Engineer: The target is a KEOPS complex subunit from the TACK group: MKIEARIVLEYEDELKAEAVAKAVSPDNVEYPEKLSIKTFNENGRVVTLISCREKIGTLITTLDDLMRCISVAEKTANFVDKTR

The starting antibody Fv, numbered sequentially along each chain, is: VH: EVQLLESGGGLVQPGGSLRLSCAASGFTFSDHSMSWVRQAPGKGLEWVSSIEYYFDETYYADSVKGRFTISRDNSKNTLYLQMNSLRAEDTAVYYCARQDPGSGYSYDYMGVWGQGTTVTVSS VL: QAVLTQPASLSASPGASASLTCTLRSGIIVRRYSIYWYQQKPGSPPQYLLRYLSDDSKQQGSGVPSRFSGSKDASANAGILLISGLQSEDEADYYCMIGRGGAYVFGGGTKLTVL

Predicted complex (target, then binder):
């Protein structure tokens, strides 16, 4: 079974977009080796593409981790913005 | 040499239609998002529409939404703007622009511009 | 209220500096947006000059002299284009721009006269 997912995060705040992109990038986060993950900029939007040829459980776990990373990055960006 | 050449401008009556074309050369057209930007006589720049290279998603200024349709044909290296229900306020020079990626997760900028084609909407 | 507001005109002497402002509408915080700048000479299409988000995130357009630089004035909620060492060829219209919600918004433009 092949599963493909496209996750698009759109922020008005470019500082938040940068923080979220860094937090979820495969360059900064360990993802299962059996997944293909890319994070890139699409005209100011944070786009993550996931391709999985494994069990759906692996994809679900990865999506859960991704959503947690996004939530943390958003909270951190909001805090930094307040203190600046 | 990177070039953008607009065509299809002209005189049209209110309520009429025109189709603008923009012929691209000197770069890989399919790798770039594209924009139309217009400038009314004696006025400033106004972004009209964009089409993204990734999934060909389209965006429109509120002033043209529902009347204008941006499209592209990558096999012909050509960008189009179909303009319907034209109004006097649509009178402008229409520029074709290639979007270039900025650094980081910033928006693209209009890095390459054509010379423009003039649209006049007059009774 | 316009999203981006620029003064209609500005004059400065050759060799001096000009500071062109781009003020964002109340509720749109300048710190959070890249400010893009374009130059347009009469009879010509615009040309990209530079982008400024912060000192750590900025970009000079290809072939744009270093005497053109960007900054921000947070207290005025404004982006700033600084042109130092003004030359006669700098006489032009200058537009700021931001990206927002998948769209682009231009300021009304400033006509810079070099006297």
């Amino acid at each position: 079974m092949k599963i493909e997912a496209r996750i698009v995060l759109e922020y008005e705040d470019e500082l938040k977009a940068e923080a979220v992109a860094k937090a979820v990038s495969p360059d900064n986060v360990e993802y299962p080796e059996k997944l293909s993950i890319k994070t890139f900029n699409e005209n100011g939007r944070v786009v993550t593409l996931i391709s999985c040829r494994e069990k759906i459980g692996t994809l679900i776990t990865t999506l859960d981790d991704l959503m947690r990373c996004i939530s943390v990055a958003e909270k951190t960006a909001n805090f930094v913005d307040k203190t600046r | 040499e990177v070039q953008l050449l607009e065509s299809g401008g002209g005189l049209v009556q209110p309520g009429g239609s025109l189709r603008l074309s923009c012929a691209a050369s000197g770069f890989t057209f399919s790798d770039h998002s594209m924009s139309w930007v217009r400038q009314a006589p004696g006025k400033g720049l106004e972004w009209v529409s964009s089409i993204e290279y990734y999934f060909d998603e389209t965006y429109y200024a509120d002033s043209v939404k529902g009347r204008f349709t941006i499209s592209r044909d990558n096999s012909k290296n050509t960008l189009y703007l179909q303009m319907n229900s034209l109004r006097a306020e649509d009178t402008a020079v229409y520029y074709c622009a290639r979007q270039d990626p900025g650094s980081g997760y910033s928006y693209d900028y209009m890095g390459v511009w054509g010379q423009g084609t003039t649209v006049t909407v007059s009774s | 209220q316009a999203v981006l507001t620029q003064p209609a005109s500005l004059s400065a002497s050759p060799g001096a500096s000009a500071s062109l402002t781009c003020t964002l509408r109340s509720g749109i915080i300048v710190r959070r947006y890249s400010i893009y700048w374009y130059q347009q000479k009469p009879g010509s299409p615009p040309q990209y000059l530079l982008r400024y988000l912060s000192d750590d995130s900025k970009q000079q357009g290809s072939g744009v002299p270093s005497r053109f630089s960007g900054s921000k004035d947070a207290s005025a909620n404004a982006g700033i284009l600084l042109i130092s060492g003004l030359q006669s060829e700098d006489e032009a219209d200058y537009y700021c721009m931001i990206g927002r919600g998948g769209a682009y918004v231009f300021g009304g433009g400033t006509k810079l006269t070099v006297l």

Analyst: Every structure here, and every verdict on binding, is computed rather than measured.

Engineer: Is heavy Ser106Tyr + light Ser34Lys an upgrade?

Analyst: No, a predicted downgrade, so the start remains the current lead. Heavy Ser106 makes a backbone hydrogen bond with target Asn41, and light Ser34 hydrogen-bonds to target Glu14. The variant cannot be placed reliably on the target. Larger side chains may crowd these spots, but neither swap can be blamed individually.

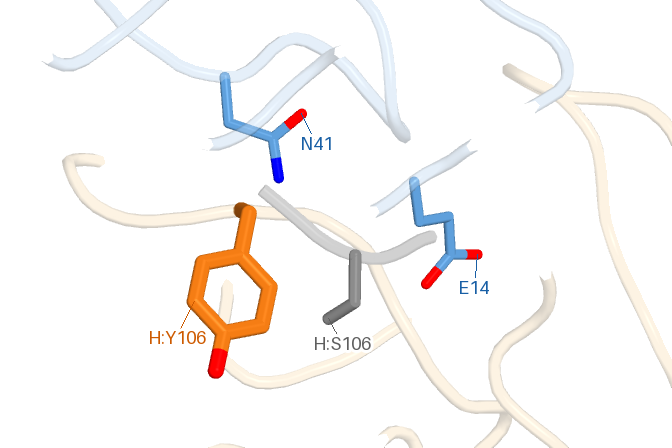
Heavy Ser106Tyr, laid onto the earlier pose near target Glu14 and Asn41, with the old side chain gray, the new one orange and target residues blue. Dashes in these pictures mark polar contacts in a single prediction; the text goes by what most predictions agree on, which may be fewer bonds.

Engineer: What does heavy Pro101Ser + light Tyr33His do to the strength of the complex?

Analyst: It strengthens the modelled complex greatly, and this variant becomes the current lead. Neither residue at heavy 101 keeps a target contact, and light His33 only grazes target Glu12 and Glu14, where tyrosine rested against Glu12. The pose shifts: heavy Tyr54 gains a hydrogen bond to target Glu42 and contact with Val47, while heavy Glu52 replaces heavy Glu57 in pairing with target Arg6. Removing proline might let the loop resettle, but the credit belongs to the pair.

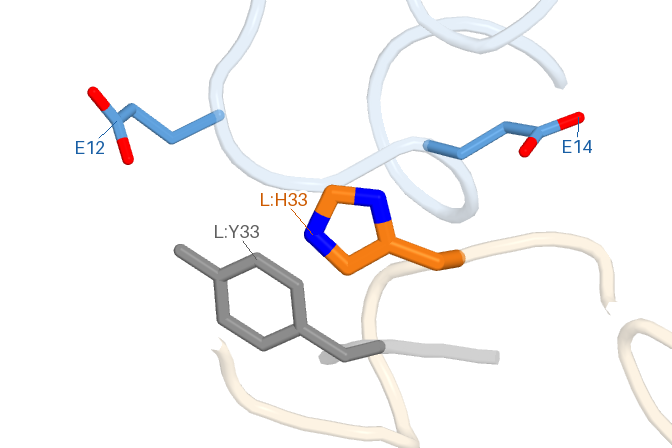
Light Tyr33His beside target Glu12 and Glu14.

Engineer: If the heavy Tyr53Ile variant were made, would it lose grip on the target?

Analyst: Yes, its predicted grip loosens sharply. Tyrosine hydrogen-bonds to target Lys38 and lies against Leu49, whereas isoleucine holds no lasting contact. Those losses may not be the cause, since a side chain that branches next to the backbone could also sit badly in this loop.

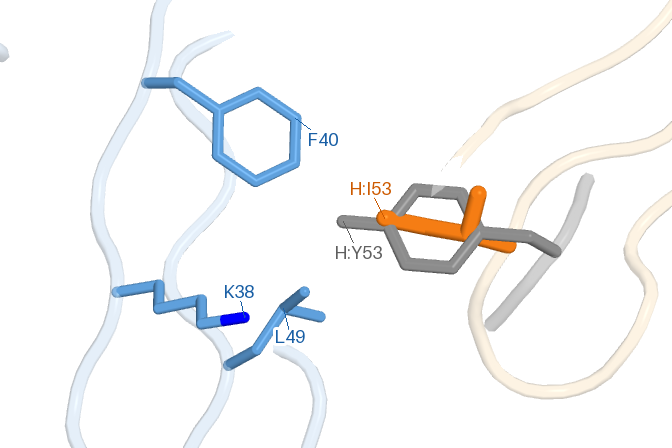
Heavy Tyr53Ile with target Lys38, Phe40 and Leu49.

Engineer: Should I expect heavy Tyr53Glu + heavy Ser106Ile to boost binding?

Analyst: No, expect a decline. Heavy Glu53 loses the tyrosine's contacts. Heavy Ile106 engages more than serine did, nestling against target Glu14, Ala17 and Gly44, but the pose moves and heavy Glu52 loses its salt bridges to target Arg6 and Arg45. The new packing apparently fails to cover the losses.

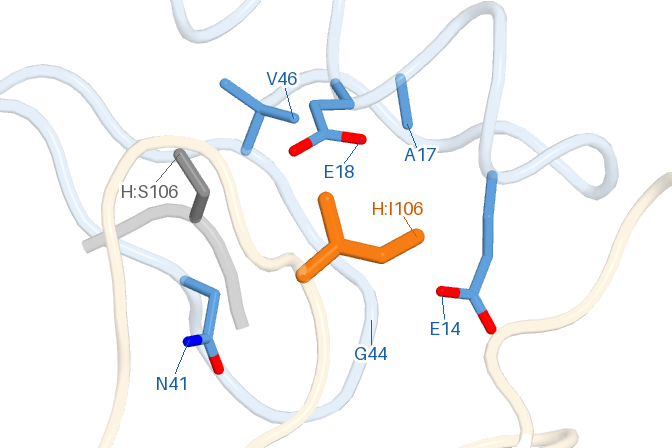
Heavy Ser106Ile near target Glu14, Ala17 and Gly44, with the old binder laid onto the new pose.

Engineer: Is light Arg31Glu + light Ser34Tyr an upgrade?

Analyst: No, a large predicted downgrade. In the current lead, light Arg31 pairs with target Asp13 and leans on Leu15, while light Ser34 bonds to target Glu14. The variant has no trustworthy pose, so I can only infer that glutamate may be repelled by this acidic patch, or that tyrosine is too bulky.

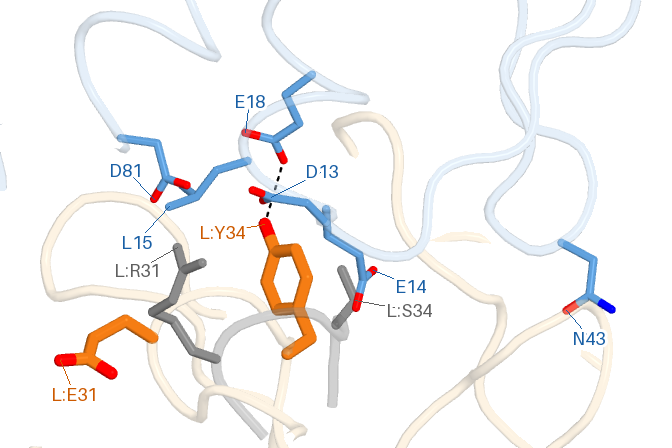
Light Arg31Glu + light Ser34Tyr with target Asp13, Glu14, Leu15 and Asp81.

Engineer: What does heavy Tyr53Ser do to the strength of the complex?

Analyst: Nothing notable is predicted, so tyrosine stays. Serine also gives up target Lys38 and Leu49, which suggests those contacts are dispensable and isoleucine's trouble lies in its shape.

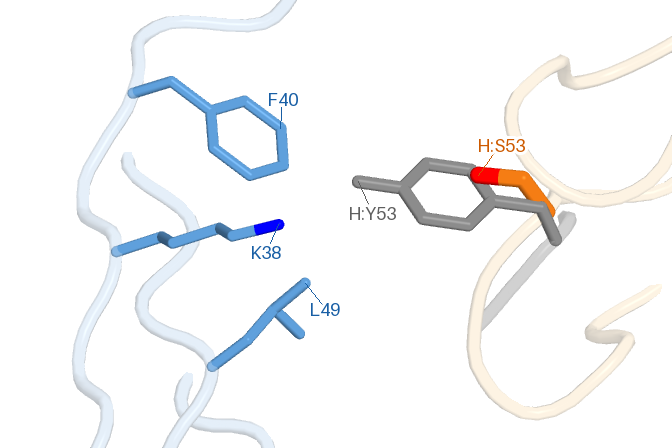
Heavy Tyr53Ser with target Lys38, Phe40 and Leu49.

Engineer: Would a heavy Tyr53Val + light Tyr36Val variant lose grip?

Analyst: Yes, its grip is expected to loosen. Heavy Val53 touches target Phe40 instead of Lys38 and Leu49, and light Val36 loses tyrosine's hydrogen bond and packing with target Asn43. Heavy Tyr54 also lets go of target Arg6, Glu42 and Val47. Valine branches like isoleucine, but either swap could be responsible.

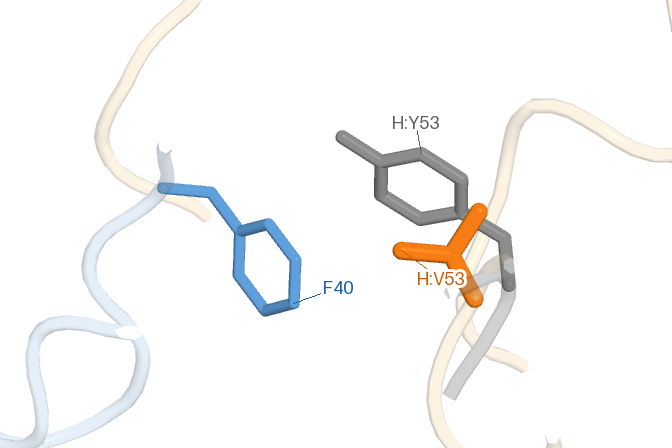
Heavy Tyr53Val near target Phe40, with the old binder laid onto the new pose.

Engineer: Should I expect light Arg31Asn to boost binding?

Analyst: No, expect no change. Asparagine drops the salt bridge to target Asp13 and merely brushes Leu15. Either that bridge matters little, or new contacts compensate, as heavy Tyr105 meets target Ala21 and heavy Ser106 meets target Phe40. Arginine stays.

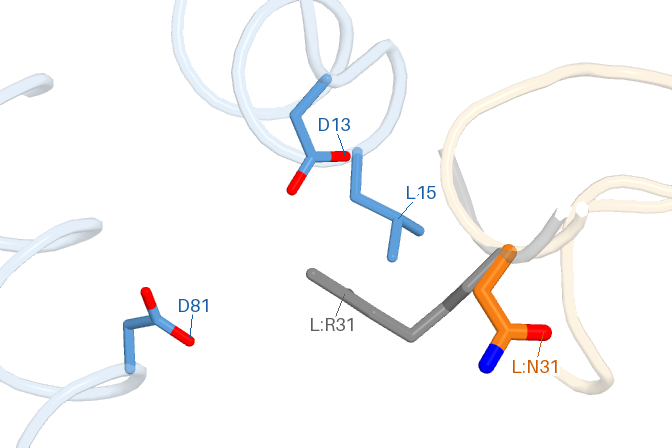
Light Arg31Asn with target Asp13, Leu15 and Asp81.

Engineer: Is heavy Thr58Pro + heavy Asp108Asn an upgrade?

Analyst: No, more of a sidegrade in the predictions, and neither swap is kept. Heavy 58 has no stable target contact either way. Heavy Asn108 replaces a like-charge approach to target Glu42 with a hydrogen bond, which looks favorable, so the contacts don't explain the flat result.

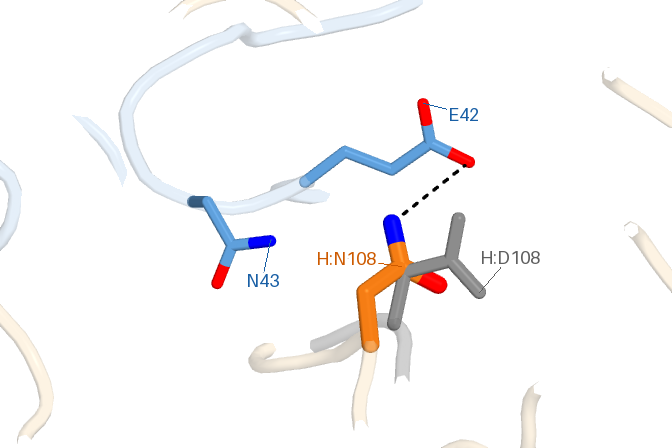
Heavy Asp108Asn beside target Glu42 and Asn43.

Engineer: What does heavy Glu52Arg do to the strength of the complex?

Analyst: It strengthens the predicted complex and joins the current lead. Glutamate pairs with target Arg6 and Arg45 but sits near the like charge of Glu42. Arginine instead packs and pairs with target Glu42, despite approaching Arg45, while heavy Glu57 takes over both target arginines. The likely benefit is that all three target charges now have partners.

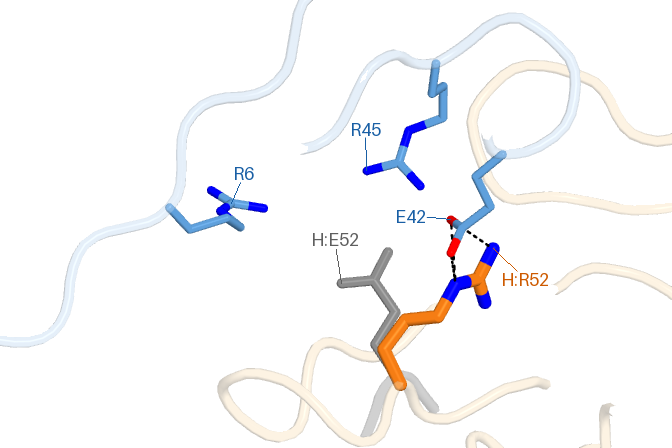
Heavy Glu52Arg among target Arg6, Glu42 and Arg45.

Engineer: If the heavy Tyr105Leu variant were made, would it lose grip?

Analyst: No, its modelled grip stays about the same. Tyrosine lies against target Lys22 and Ser25 on a helix, while leucine skims Ala21, Lys22, Thr39 and Phe40. Light Arg32 gains a salt bridge to target Glu12, possibly offsetting the lighter packing. Tyrosine is retained.

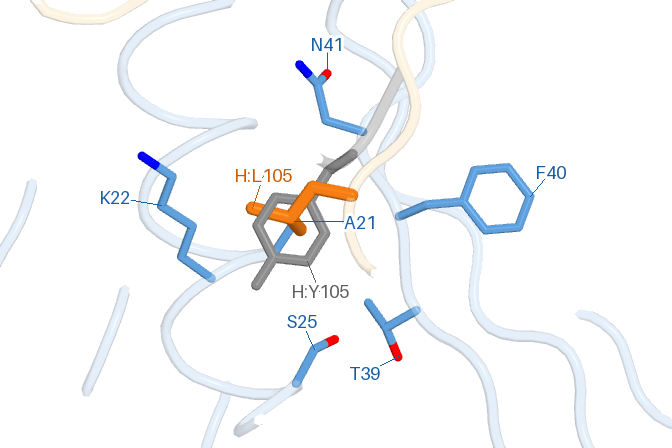
Heavy Tyr105Leu with target Ala21, Lys22, Ser25, Thr39 and Phe40.

Engineer: Should I expect heavy Ser106Val to boost binding?

Analyst: No, expect much the same binding. Serine and valine both hardly reach target Asn41, so a small hydrophobic group probably has little to gain here. The current lead stands.

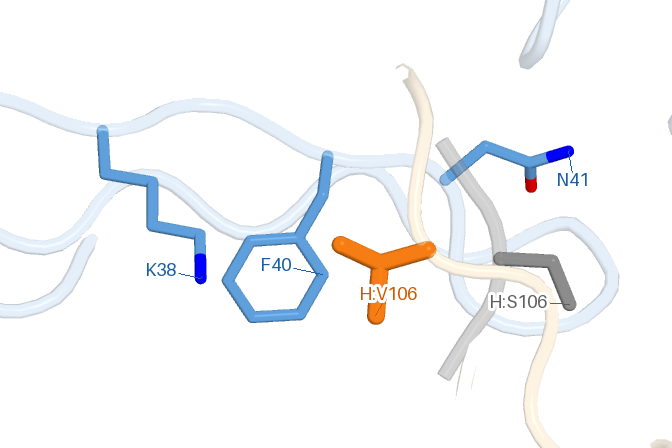
Heavy Ser106Val near target Lys38, Phe40 and Asn41.

Engineer: Is heavy Asp108Ser an upgrade?

Analyst: No, a computed sidegrade, so aspartate stays. Serine sheds both the charge conflict and the packing with target Glu42, and makes a backbone hydrogen bond with Asn43. These effects may roughly cancel.

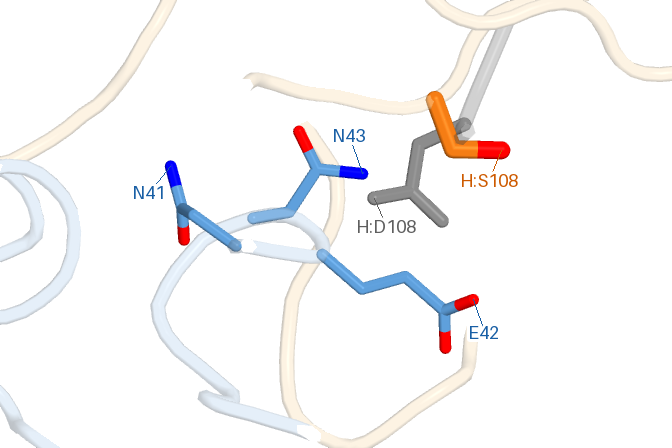
Heavy Asp108Ser beside target Asn41, Glu42 and Asn43.

Engineer: What does heavy Glu57Trp + heavy Asp108Thr do to the strength of the complex?

Analyst: It weakens the modelled complex severely. Tryptophan reaches target Val8 but forfeits the salt bridges to Arg6 and Arg45. Heavy Tyr54 and Phe55 also lose packing along the target strand from Glu4 to Arg6. Heavy Thr108 leaves target Glu42 and just grazes Asn43. Since other swaps at heavy 108 are tolerated, tryptophan is the likelier culprit, though no variant isolates it.

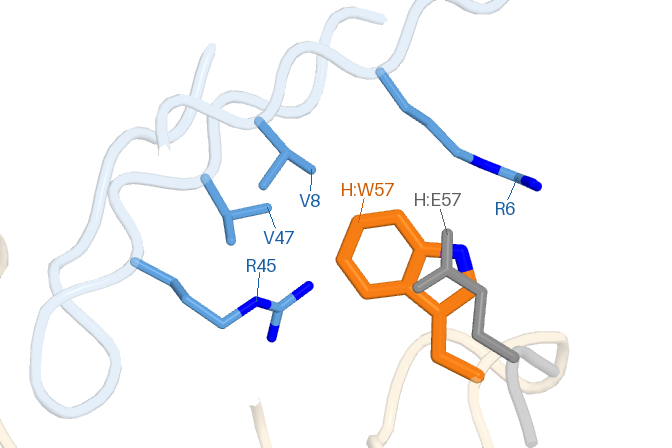
Heavy Glu57Trp with target Arg6, Val8, Arg45 and Val47.

Engineer: Would a light Gly101Leu variant lose grip?

Analyst: No, its predicted grip holds level. Like glycine, leucine makes only glancing contact with target Glu10 and Arg45, so its bulk seems to find nothing to fill. Glycine stays.

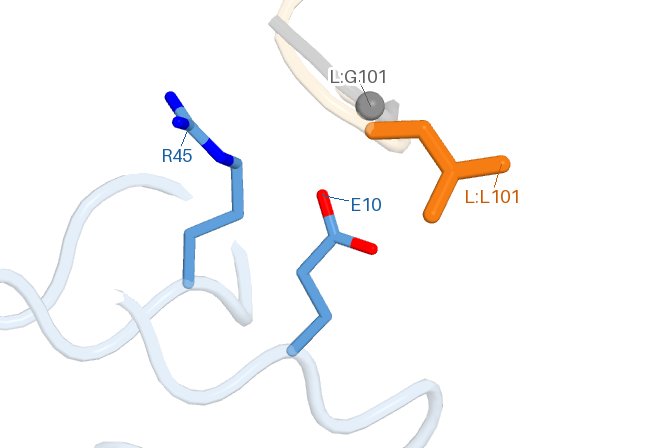
Light Gly101Leu near target Glu10 and Arg45.

Engineer: Should I expect light Gly102Ser to boost binding?

Analyst: No, expect no real change, and the swap is not kept. Both residues scarcely meet target Arg45. Light Arg32 gains a salt bridge to target Glu12 while heavy Glu57 loses one to target Arg45, plausibly an even trade.

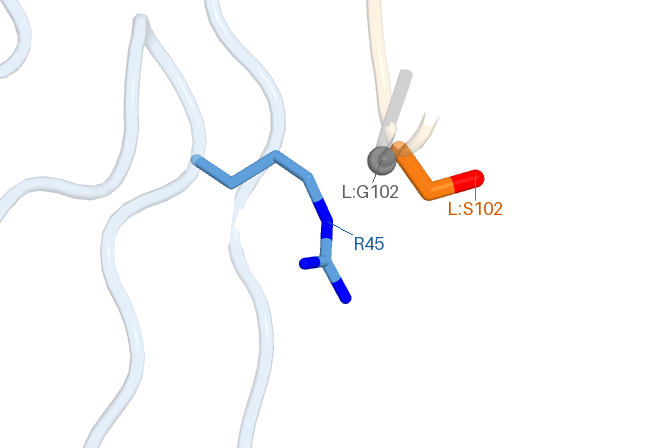
Light Gly102Ser near target Arg45.

Engineer: Which design comes out best overall?

Analyst: The one carrying heavy Glu52Arg + heavy Pro101Ser + light Tyr33His. It is predicted to bind far better than the start, with moderate confidence in its interface. Its sequence is: VH: EVQLLESGGGLVQPGGSLRLSCAASGFTFSDHSMSWVRQAPGKGLEWVSSIRYYFDETYYADSVKGRFTISRDNSKNTLYLQMNSLRAEDTAVYYCARQDSGSGYSYDYMGVWGQGTTVTVSS VL: QAVLTQPASLSASPGASASLTCTLRSGIIVRRHSIYWYQQKPGSPPQYLLRYLSDDSKQQGSGVPSRFSGSKDASANAGILLISGLQSEDEADYYCMIGRGGAYVFGGGTKLTVL

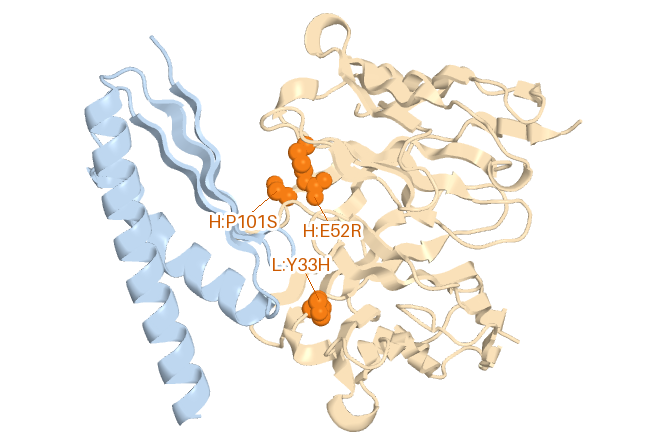
The whole final complex, with the target pale blue, the binder pale orange and side chains that differ from the start as orange spheres.

Engineer: So what does this target want from a binder?

Analyst: Across the target's strands, the predictions favor matched charges: arginine at heavy 52 for target Glu42, and glutamate at heavy 57 for target Arg6 and Arg45. Aromatics accompany them, with heavy Tyr54 covering target Arg6, Phe40, Val47 and Leu49, and heavy Phe55 covering target Glu4 to Arg6, although neither ring is varied. Heavy Ser101 and light His33 are favored as a pair.

On the light chain, the favored design keeps small, polar Ser34 against target Glu14 and hydrogen-bonding Tyr36 against target Asn43, though that evidence comes from double swaps. Heavy 105, 106 and 108 and light 31, 101 and 102 accept their single swaps without predicted gain.

The clearest thing to avoid is isoleucine at heavy 53. With less certainty, the predictions also disfavor valine or glutamate there, large residues at light 34, a negative charge at light 31, and trading heavy Glu57's charge for hydrophobic bulk.